The starting design is a nanobody modelled against a clostridial N-acetylmuramoyl-L-alanine amidase, where it lies across a β-strand and a neighbouring helix.

Target sequence: MKRLYPRYIVIHHTAGFDVSALTINRYHAERGFGITISSPRPLVAEYVRRGFKQVAGGVIVSIGYHYLIRADGTIEKGRPEFSQGAHCKAQNMNFRSIGVALTGNFDSRDNPRGAKGHMVPTSEQMAALRELVFYLMEVYQISSDQVIGHKSVKNAATSCPGNRFEFKV

Starting nanobody: QLQLVESGGGLVQAGGSMRLSCAASGFYFVLYYGWHRQAPGKQRELVAKIYARSTDYDDSVKGRFTISRDNTKNTVYLQMNSLKVEDTAVYYCAALVRKNGGTYEYWGQGTQVTVSS

Structure prediction before any mutation:
């Protein structure tokens, strides 16, 4: 399944602990986000080596974000960029955007004491986010006003990426 | 964890063309790719680098070499045209990733390019 040309970068928090893209992939598989990637063969082989579920002629990729930024600033690849996301239904964003998620739970109401993950983005995460966003803006010719948090997407009805998250291009 | 494997080197006559490839394996997003070269008795030098769509070249190869990347294949290329004997070197692929709280530079093992007159 392919996405339309991305016009936006949509930023998320995972609302949870600092875990790998493979772990998020397991969570999102339980939510029915899986797609089968059958080509190119080197990409399929790489996902299989990473521990994604192999099927006849392909691999199932369930993580809805295209990129995951770990607490230490590591940028992990998620869903293939050419694929539609599973991170924001509102305004057709799954087809029109690149989804970038930071591990953590940055919502003060949902995570007031840190029981659901680190409460504030780390400095490493914010540096990595800036580098990745500038990269994607250049690749896709995305302007600064099209880099938005999930809650800022019209009719998204979410607090993601949380009120403790602040980012300007 | 991140491995870089160069290919495409070999023997070519002056004036000829050659394409080098470097495949990166692993989960990590690569910010920059670069090609470096080291001729016998010389220091390793940057030949070309790429960040997104932005490219930069050593003056000695401008107009003759082209760097490109394919993020779907996690691969960087160096197209070398109008080759000269002085282009003879071991060519190394480099990749810059953000991981483990810092920025890491990974290197391939190198591929020999020999340009004969």
């Amino acid at each position: 399944m392919k996405r339309l040309y991305p016009r936006y970068i949509v930023i998320h928090h995972t609302a949870g602990f600092d875990v790998s893209a493979l772990t998020i992939n397991r969570y999102h598989a339980e939510r029915g986000f899986g797609i089968t990637i059958s080509s190119p063969r080197p990409l399929v082989a790489e996902y299989v080596r990473r521990g994604f579920k192999q099927v006849a002629g392909g691999v199932i990729v369930s993580i809805g974000y295209h990129y995951l930024i770990r607490a230490d600033g590591t940028i992990e690849k998620g869903r293939p960029e050419f694929s539609q996301g599973a991170h924001c239904k509102a305004q057709n964003m799954n087809f029109r955007s690149i989804g970038v998620a930071l591990t953590g739970n940055f919502d003060s109401r949902d995570n007031p004491r840190g029981a659901k993950g680190h409460m504030v983005p780390t400095s490493e995460q914010m540096a990595a986010l800036r580098e990745l966003v500038f990269y994607l803006m250049e690749v896709y010719q995305i302007s600064s006003d099209q880099v938005i948090g999930h809650k800022s997407v019209k009719n998204a009805a979410t607090s993601c990426p949380g009120n403790r998250f602040e980012f300007k291009v | 964890q991140l491995q870089l494997v160069e290919s495409g080197g070999g023997l070519v006559q002056a004036g000829g063309s050659m394409r080098l490839s470097c495949a990166a394996s692993g989960f990590y997003f690569v910010l920059y790719y670069g090609w470096h070269r080291q001729a016998p008795g010389k220091q390793r030098e940057l030949v070309a680098k790429i960040y997104a769509r932005s490219t930069d070249y050593d003056d000695s190869v401008k107009g003759r070499f082209t760097i490109s990347r394919d993020n779907t294949k996690n691969t960087v290329y160096l197209q070398m045209n109008s080759l000269k004997v002085e282009d003879t070197a071991v060519y190394y692929c480099a990749a810059l990733v953000r991981k483990n709280g810092g920025t890491y530079e990974y290197w391939g093992q190198g591929t020999q390019v020999t340009v004969s007159s």

Residues are numbered sequentially along each chain, not by an antibody scheme. In CDR1, Phe27 and Phe29 form backbone hydrogen bonds with the target strand, and the Phe29 ring nestles among target Tyr67, Ile75, Leu132 and Tyr135. CDR2 covers the helix around target Tyr135 and Glu138, while framework Arg69 and Asn71 hydrogen-bond to that tyrosine. CDR3 follows target residues 72 to 75 and reaches across to Glu131.

All structures and effects described here are computed predictions, not measurements. Each mutant is made from, and compared with, the best design so far, called the template.

The first mutant combines Arg53→Asn in CDR2 with Arg98→His in CDR3. Arg53 rests on target Val139; Arg98 touches target Gly73, Ile75 and Ala128 and forms a salt bridge with Glu131. Predicted binding is essentially unchanged. Asn53 hydrogen-bonds to the target backbone at Glu138 and Val139, and His98 to Glu131, so the new polar contacts may offset those lost. Neither replacement is kept.

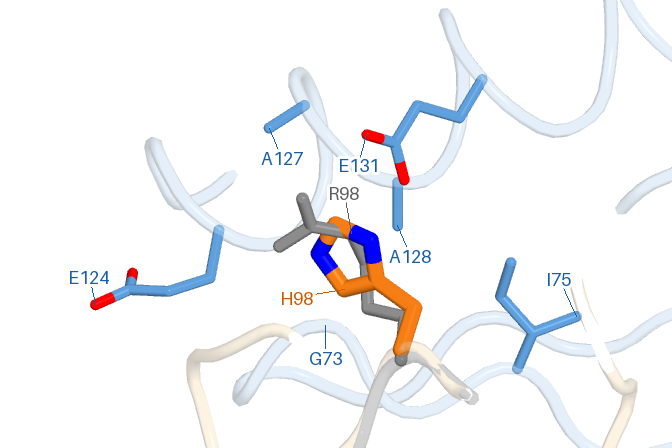
Arg98→His near target Ile75, Ala128 and Glu131, with the old side chain gray, the new one orange and target residues blue. Dashes in these pictures mark polar contacts in a single prediction; a bond that most other predictions lack is treated as absent in the text.

Tyr51→Ser and Lys99→Thr come together. Tyr51, in CDR2, lies against target Tyr135 and hydrogen-bonds to the backbone of Glu131 and Tyr135, while Lys99, in CDR3, touches target Thr74. The mutant comes out far behind in the prediction and cannot be placed reliably. Loss of the ring against the helix is a plausible cause, though the two replacements are not separated.

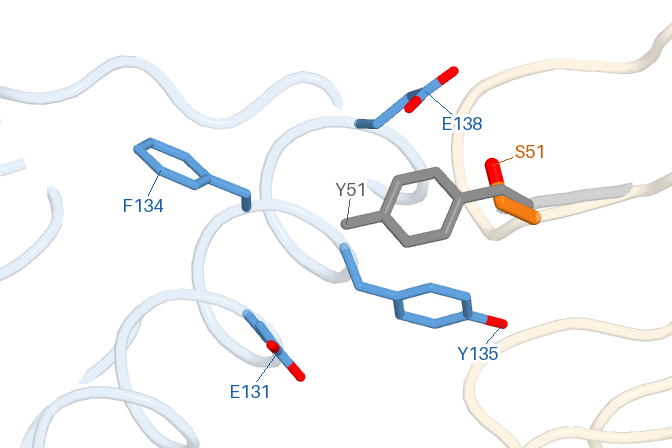
Tyr51→Ser, laid onto the template's pose, beside target Glu131, Phe134 and Tyr135.

Ser54→Tyr with Lys99→Arg alters a CDR2 serine that hydrogen-bonds to target Glu138 and the lysine on target Thr74. The pair is predicted to be harmless but offers no clear gain, so the template stands. Tyr54 leans on Glu138 and hydrogen-bonds to it, and Arg99 still meets Thr74. Each apparently does its predecessor's job.

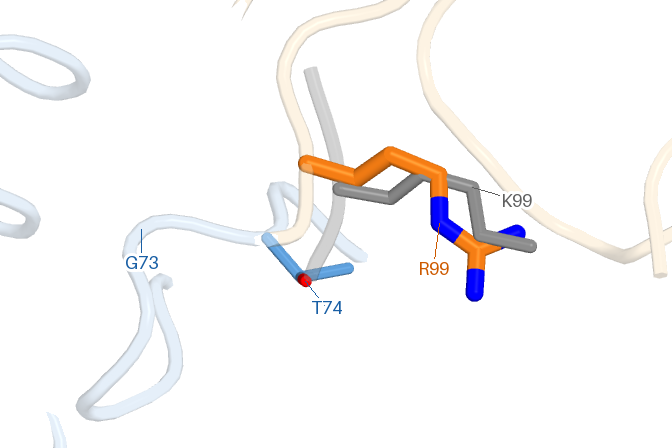
Lys99→Arg beside target Gly73 and Thr74.

Leu31→Phe enlarges a CDR1 residue that only grazes target Glu131 and Tyr135. The mutant comes out about level in the prediction and is not retained. Its ring contacts target Ile75, Glu131, Leu132 and Tyr135, and binder Gly26 gains a backbone hydrogen bond to target Lys77. The contacts do not explain why this fuller packing brings no benefit.

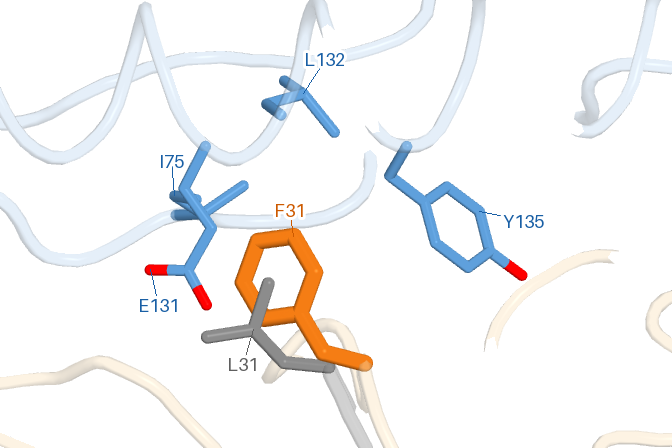
Leu31→Phe among target Ile75, Glu131, Leu132 and Tyr135.

Tyr51→Ile and Ala52→Val change adjacent residues that both touch target Tyr135, with Ala52 also meeting Glu138. The result is a much poorer predicted binder, with no dependable placement. Side chains that branch close to the backbone may fit this helix less well than a flat ring and a methyl group, but either replacement could be responsible.

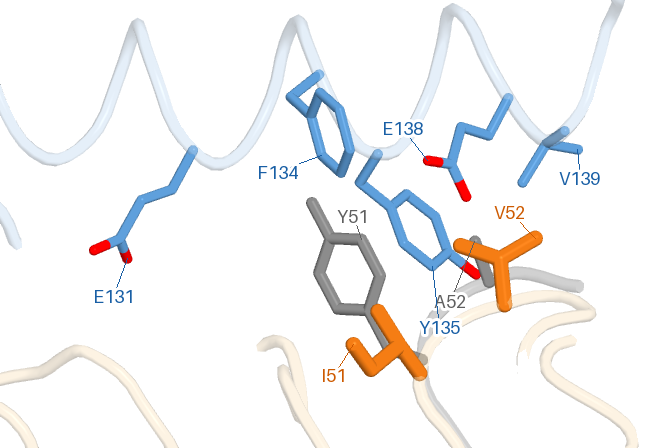
Tyr51→Ile and Ala52→Val near target Phe134, Tyr135 and Glu138.

Tyr51→Ile is next paired with Arg98→Ser, replacing the ring on target Tyr135 and the arginine that reaches from Ile75 to Glu131. Predicted binding is greatly reduced, and the arrangement of the complex is uncertain. Removal of the ring is a recurring suspect, although serine is probably also too short to span the gap as Arg98 does.

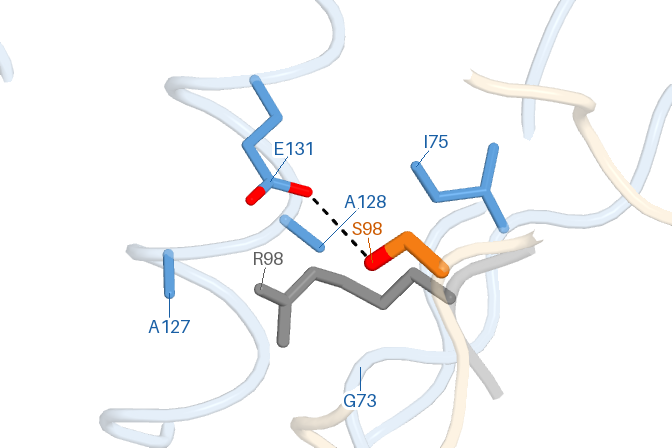
Arg98→Ser near target Ile75, Ala128 and Glu131.

Gly26→Lys adds a side chain to a CDR1 residue whose backbone hydrogen-bonds to target Glu46. The replacement is predicted to be harmful. No trustworthy structure emerges, so contacts cannot supply the reason. Although lysine might seem to suit a nearby glutamate, the loop may need glycine's small size or conformational freedom.

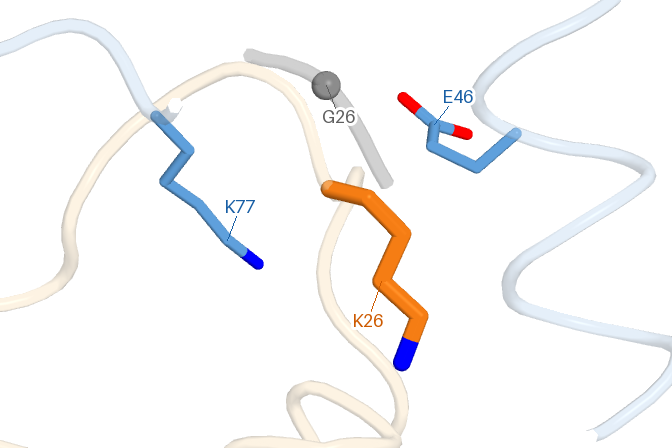
Gly26→Lys, laid onto the template's pose, beside target Glu46 and Lys77.

Still on the starting design, Phe27→His is combined with Ser54→Arg. The Phe27 ring lies against target Arg50, and Ser54 hydrogen-bonds to target Glu138. Predicted binding is improved, and this mutant becomes the template. His27 keeps the old contacts and adds target Glu76, Arg54 forms a salt bridge with Glu138, and binder Gly26 gains a backbone hydrogen bond to target Lys77. The new charge pair is a likely contributor, though the credit cannot be divided.

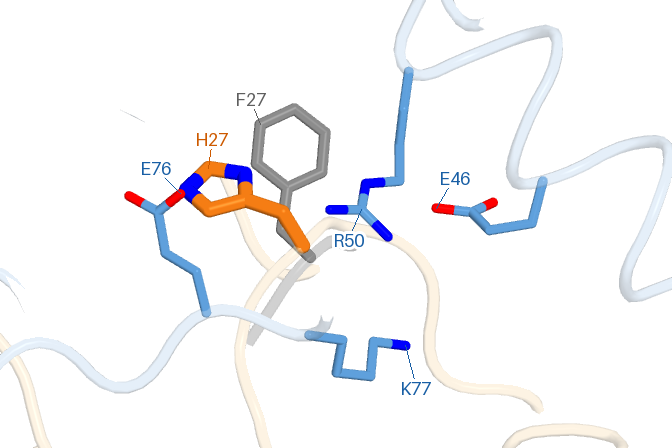
Phe27→His among target Glu46, Arg50, Glu76 and Lys77.

Ala52→Thr with Arg53→Ser changes the residues that cover target Tyr135, Glu138 and Val139. Together they are predicted to destabilize the complex severely, leaving no well-defined binding mode. Since position 53 has already accepted asparagine, whereas both mutants with a branched residue at 52 fare badly, crowding at 52 is a reasonable but unproven explanation.

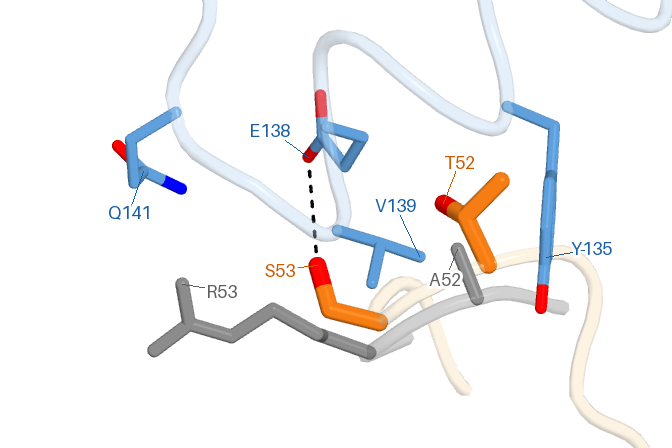
Ala52→Thr and Arg53→Ser near target Tyr135, Glu138 and Val139.

The reversion His27→Phe is accompanied by Leu31→Ser. In the template, His27 touches target Arg50 and Glu76, and Leu31 touches target Glu131. The prediction shows little difference, and the template is retained. Phe27 gives up Glu76, Ser31 scarcely reaches the helix, and the bond from binder Gly26 to target Lys77 disappears. These contacts therefore seem dispensable.

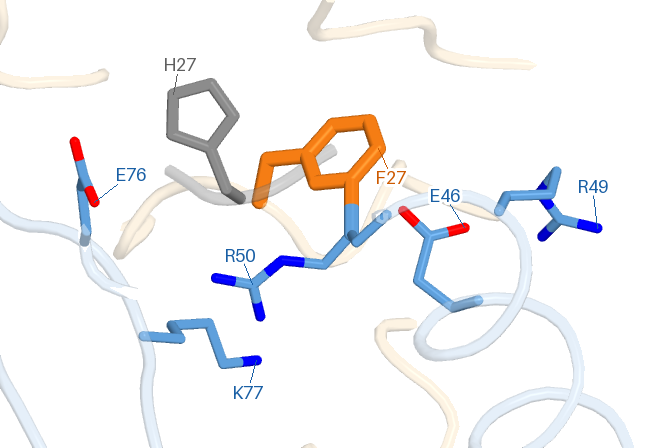
His27→Phe beside target Arg50, Glu76 and Lys77.

His27→Arg and Arg98→His exchange the residue types facing target Arg50 and Glu76 at one site and Ile75, Ala128 and Glu131 at the other. Predicted binding stays about the same, and neither is carried forward. Arg27 makes a salt bridge with Glu76, while His98 holds Glu131 by a hydrogen bond instead of a salt bridge. Gain and loss may cancel, or both may be small.

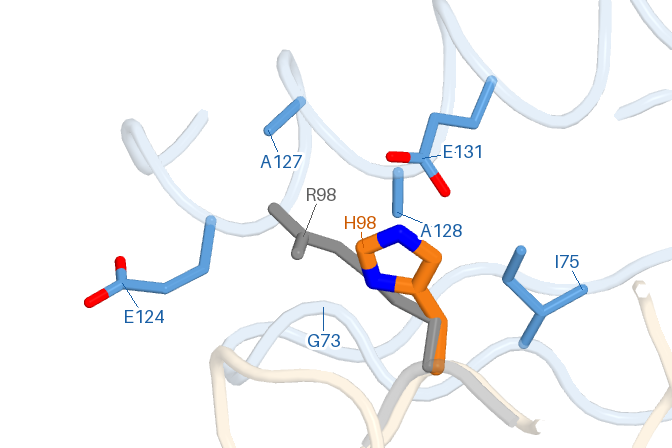
Arg98→His near target Ile75, Ala127, Ala128 and Glu131.

Phe29→Trp with Arg54→Val enlarges the ring lodged among target Tyr67, Ile75, Leu132 and Tyr135 and removes the charge paired with Glu138. This mutant falls far behind in the prediction. The nanobody docks differently, with Trp29 against target Arg130 and Phe134, and Val54 against target Ile75 and Lys77. Tryptophan may be too large for the original pocket, but the lost salt bridge could also drive the shift.

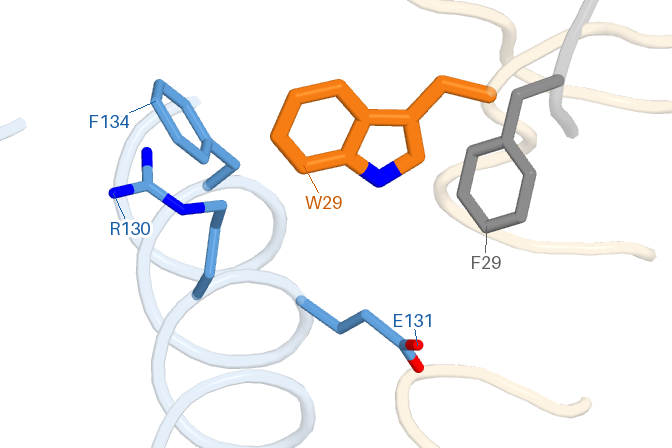
Phe29→Trp, with the template laid onto the mutant's pose, near target Arg130, Glu131 and Phe134.

Tyr28→Thr in CDR1 is made alongside Leu96→Arg in CDR3. Tyr28 rests on target Thr74, whereas Leu96 has no persistent contact with the target. The mutant comes out ahead in the prediction, and both replacements enter the template. Thr28 only brushes the strand, and Arg96 finds no stable partner on the target. Elsewhere, binder Phe29 and Arg98 gain contacts with target Lys77 and Ala127, respectively, and binder Asn100 loses its hydrogen bond to Thr74. Direct contacts do not account for the gain, which may reflect how the loops settle.

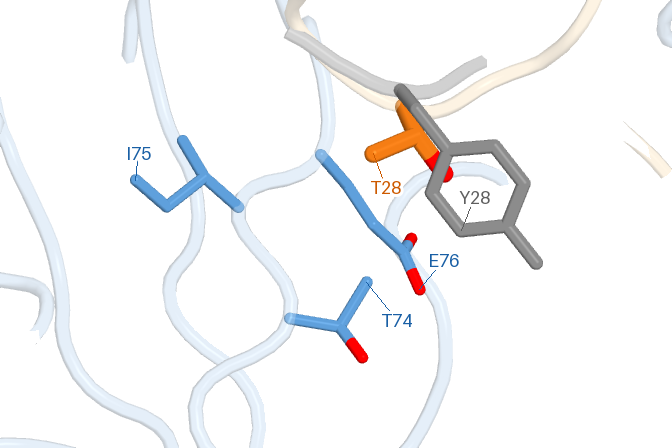
Tyr28→Thr beside target Thr74, Ile75 and Glu76.

Arg54→Gly removes the side chain that lies along target Glu138 and pairs with its charge. Predicted binding drops sharply, and the nanobody's position becomes uncertain. Serine, tyrosine and arginine all engage Glu138 and are all accepted, suggesting that a polar partner matters here. Glycine may also loosen the loop.

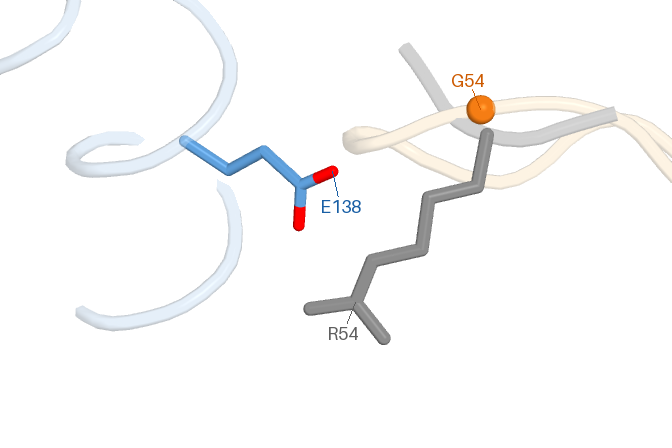
Arg54→Gly, laid onto the template's pose, beside target Glu138.

Tyr51→Ser with Arg98→Val replaces the ring on target Tyr135 and the arginine now contacting target Ala127, Ala128 and Glu131. The combination is predicted to be very harmful and gives no reliable structure. Valine cannot offer Glu131 a polar partner, and serine cannot cover Tyr135 as a ring does, so both may contribute.

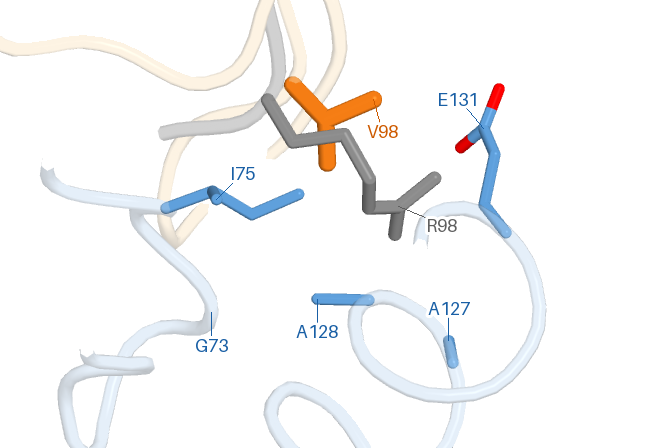
Arg98→Val, laid onto the template's pose, near target Ala127, Ala128 and Glu131.

Tyr51→Phe removes only the hydroxyl from a residue that, in this template, touches target Tyr135 without its original hydrogen bonds. The mutant is a better predicted binder and becomes the template. Phe51 contacts both Phe134 and Tyr135 of the target. Binder Leu31 also reaches target Ile75 and Leu132, and His27 gains a hydrogen bond to target Arg50 while losing Glu76. Burying an unpaired hydroxyl is costly, so its removal probably lets the ring settle against the helix.

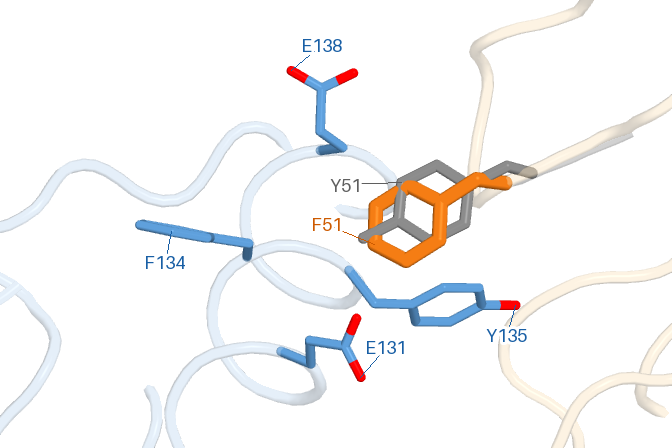
Tyr51→Phe beside target Glu131, Phe134, Tyr135 and Glu138.

This mutant is the best design overall and a far better predicted binder than the starting nanobody. It carries Phe27→His, Tyr28→Thr, Tyr51→Phe, Ser54→Arg and Leu96→Arg.

Final nanobody: QLQLVESGGGLVQAGGSMRLSCAASGHTFVLYYGWHRQAPGKQRELVAKIFARRTDYDDSVKGRFTISRDNTKNTVYLQMNSLKVEDTAVYYCAARVRKNGGTYEYWGQGTQVTVSS

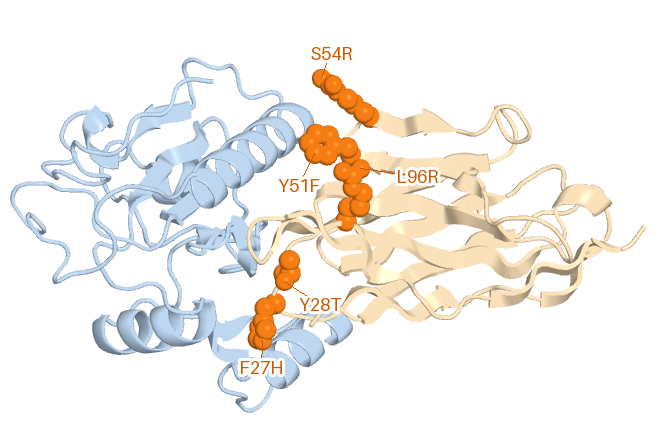
The final complex, with the target pale blue, the binder pale orange and side chains that differ from the start as orange spheres.

Against this target, the predictions favor an aromatic core bordered by polar partners for the helix's glutamates. Binder Phe29 fills the space between target Ile75, Leu132 and Tyr135, and a ring at 51, preferably phenylalanine, covers target Phe134 and Tyr135. Arg54 and Arg98 pair with target Glu138 and Glu131, although some hydrogen-bonding substitutes are tolerated. Around them, the favored design keeps Gly26, a small Ala52, the backbone bonds from CDR1 to the strand and the framework hydrogen bonds to target Tyr135. Positions 27 and 31 accept varied side chains, and Thr28 with Arg96 is favored as a pair despite little direct contact.

The predictions argue directly against lysine at binder position 26 and glycine at 54. On the evidence of double replacements only, they also disfavor losing the ring at 51, branching at 52, tryptophan at 29, valine at 54, and serine or valine at 98.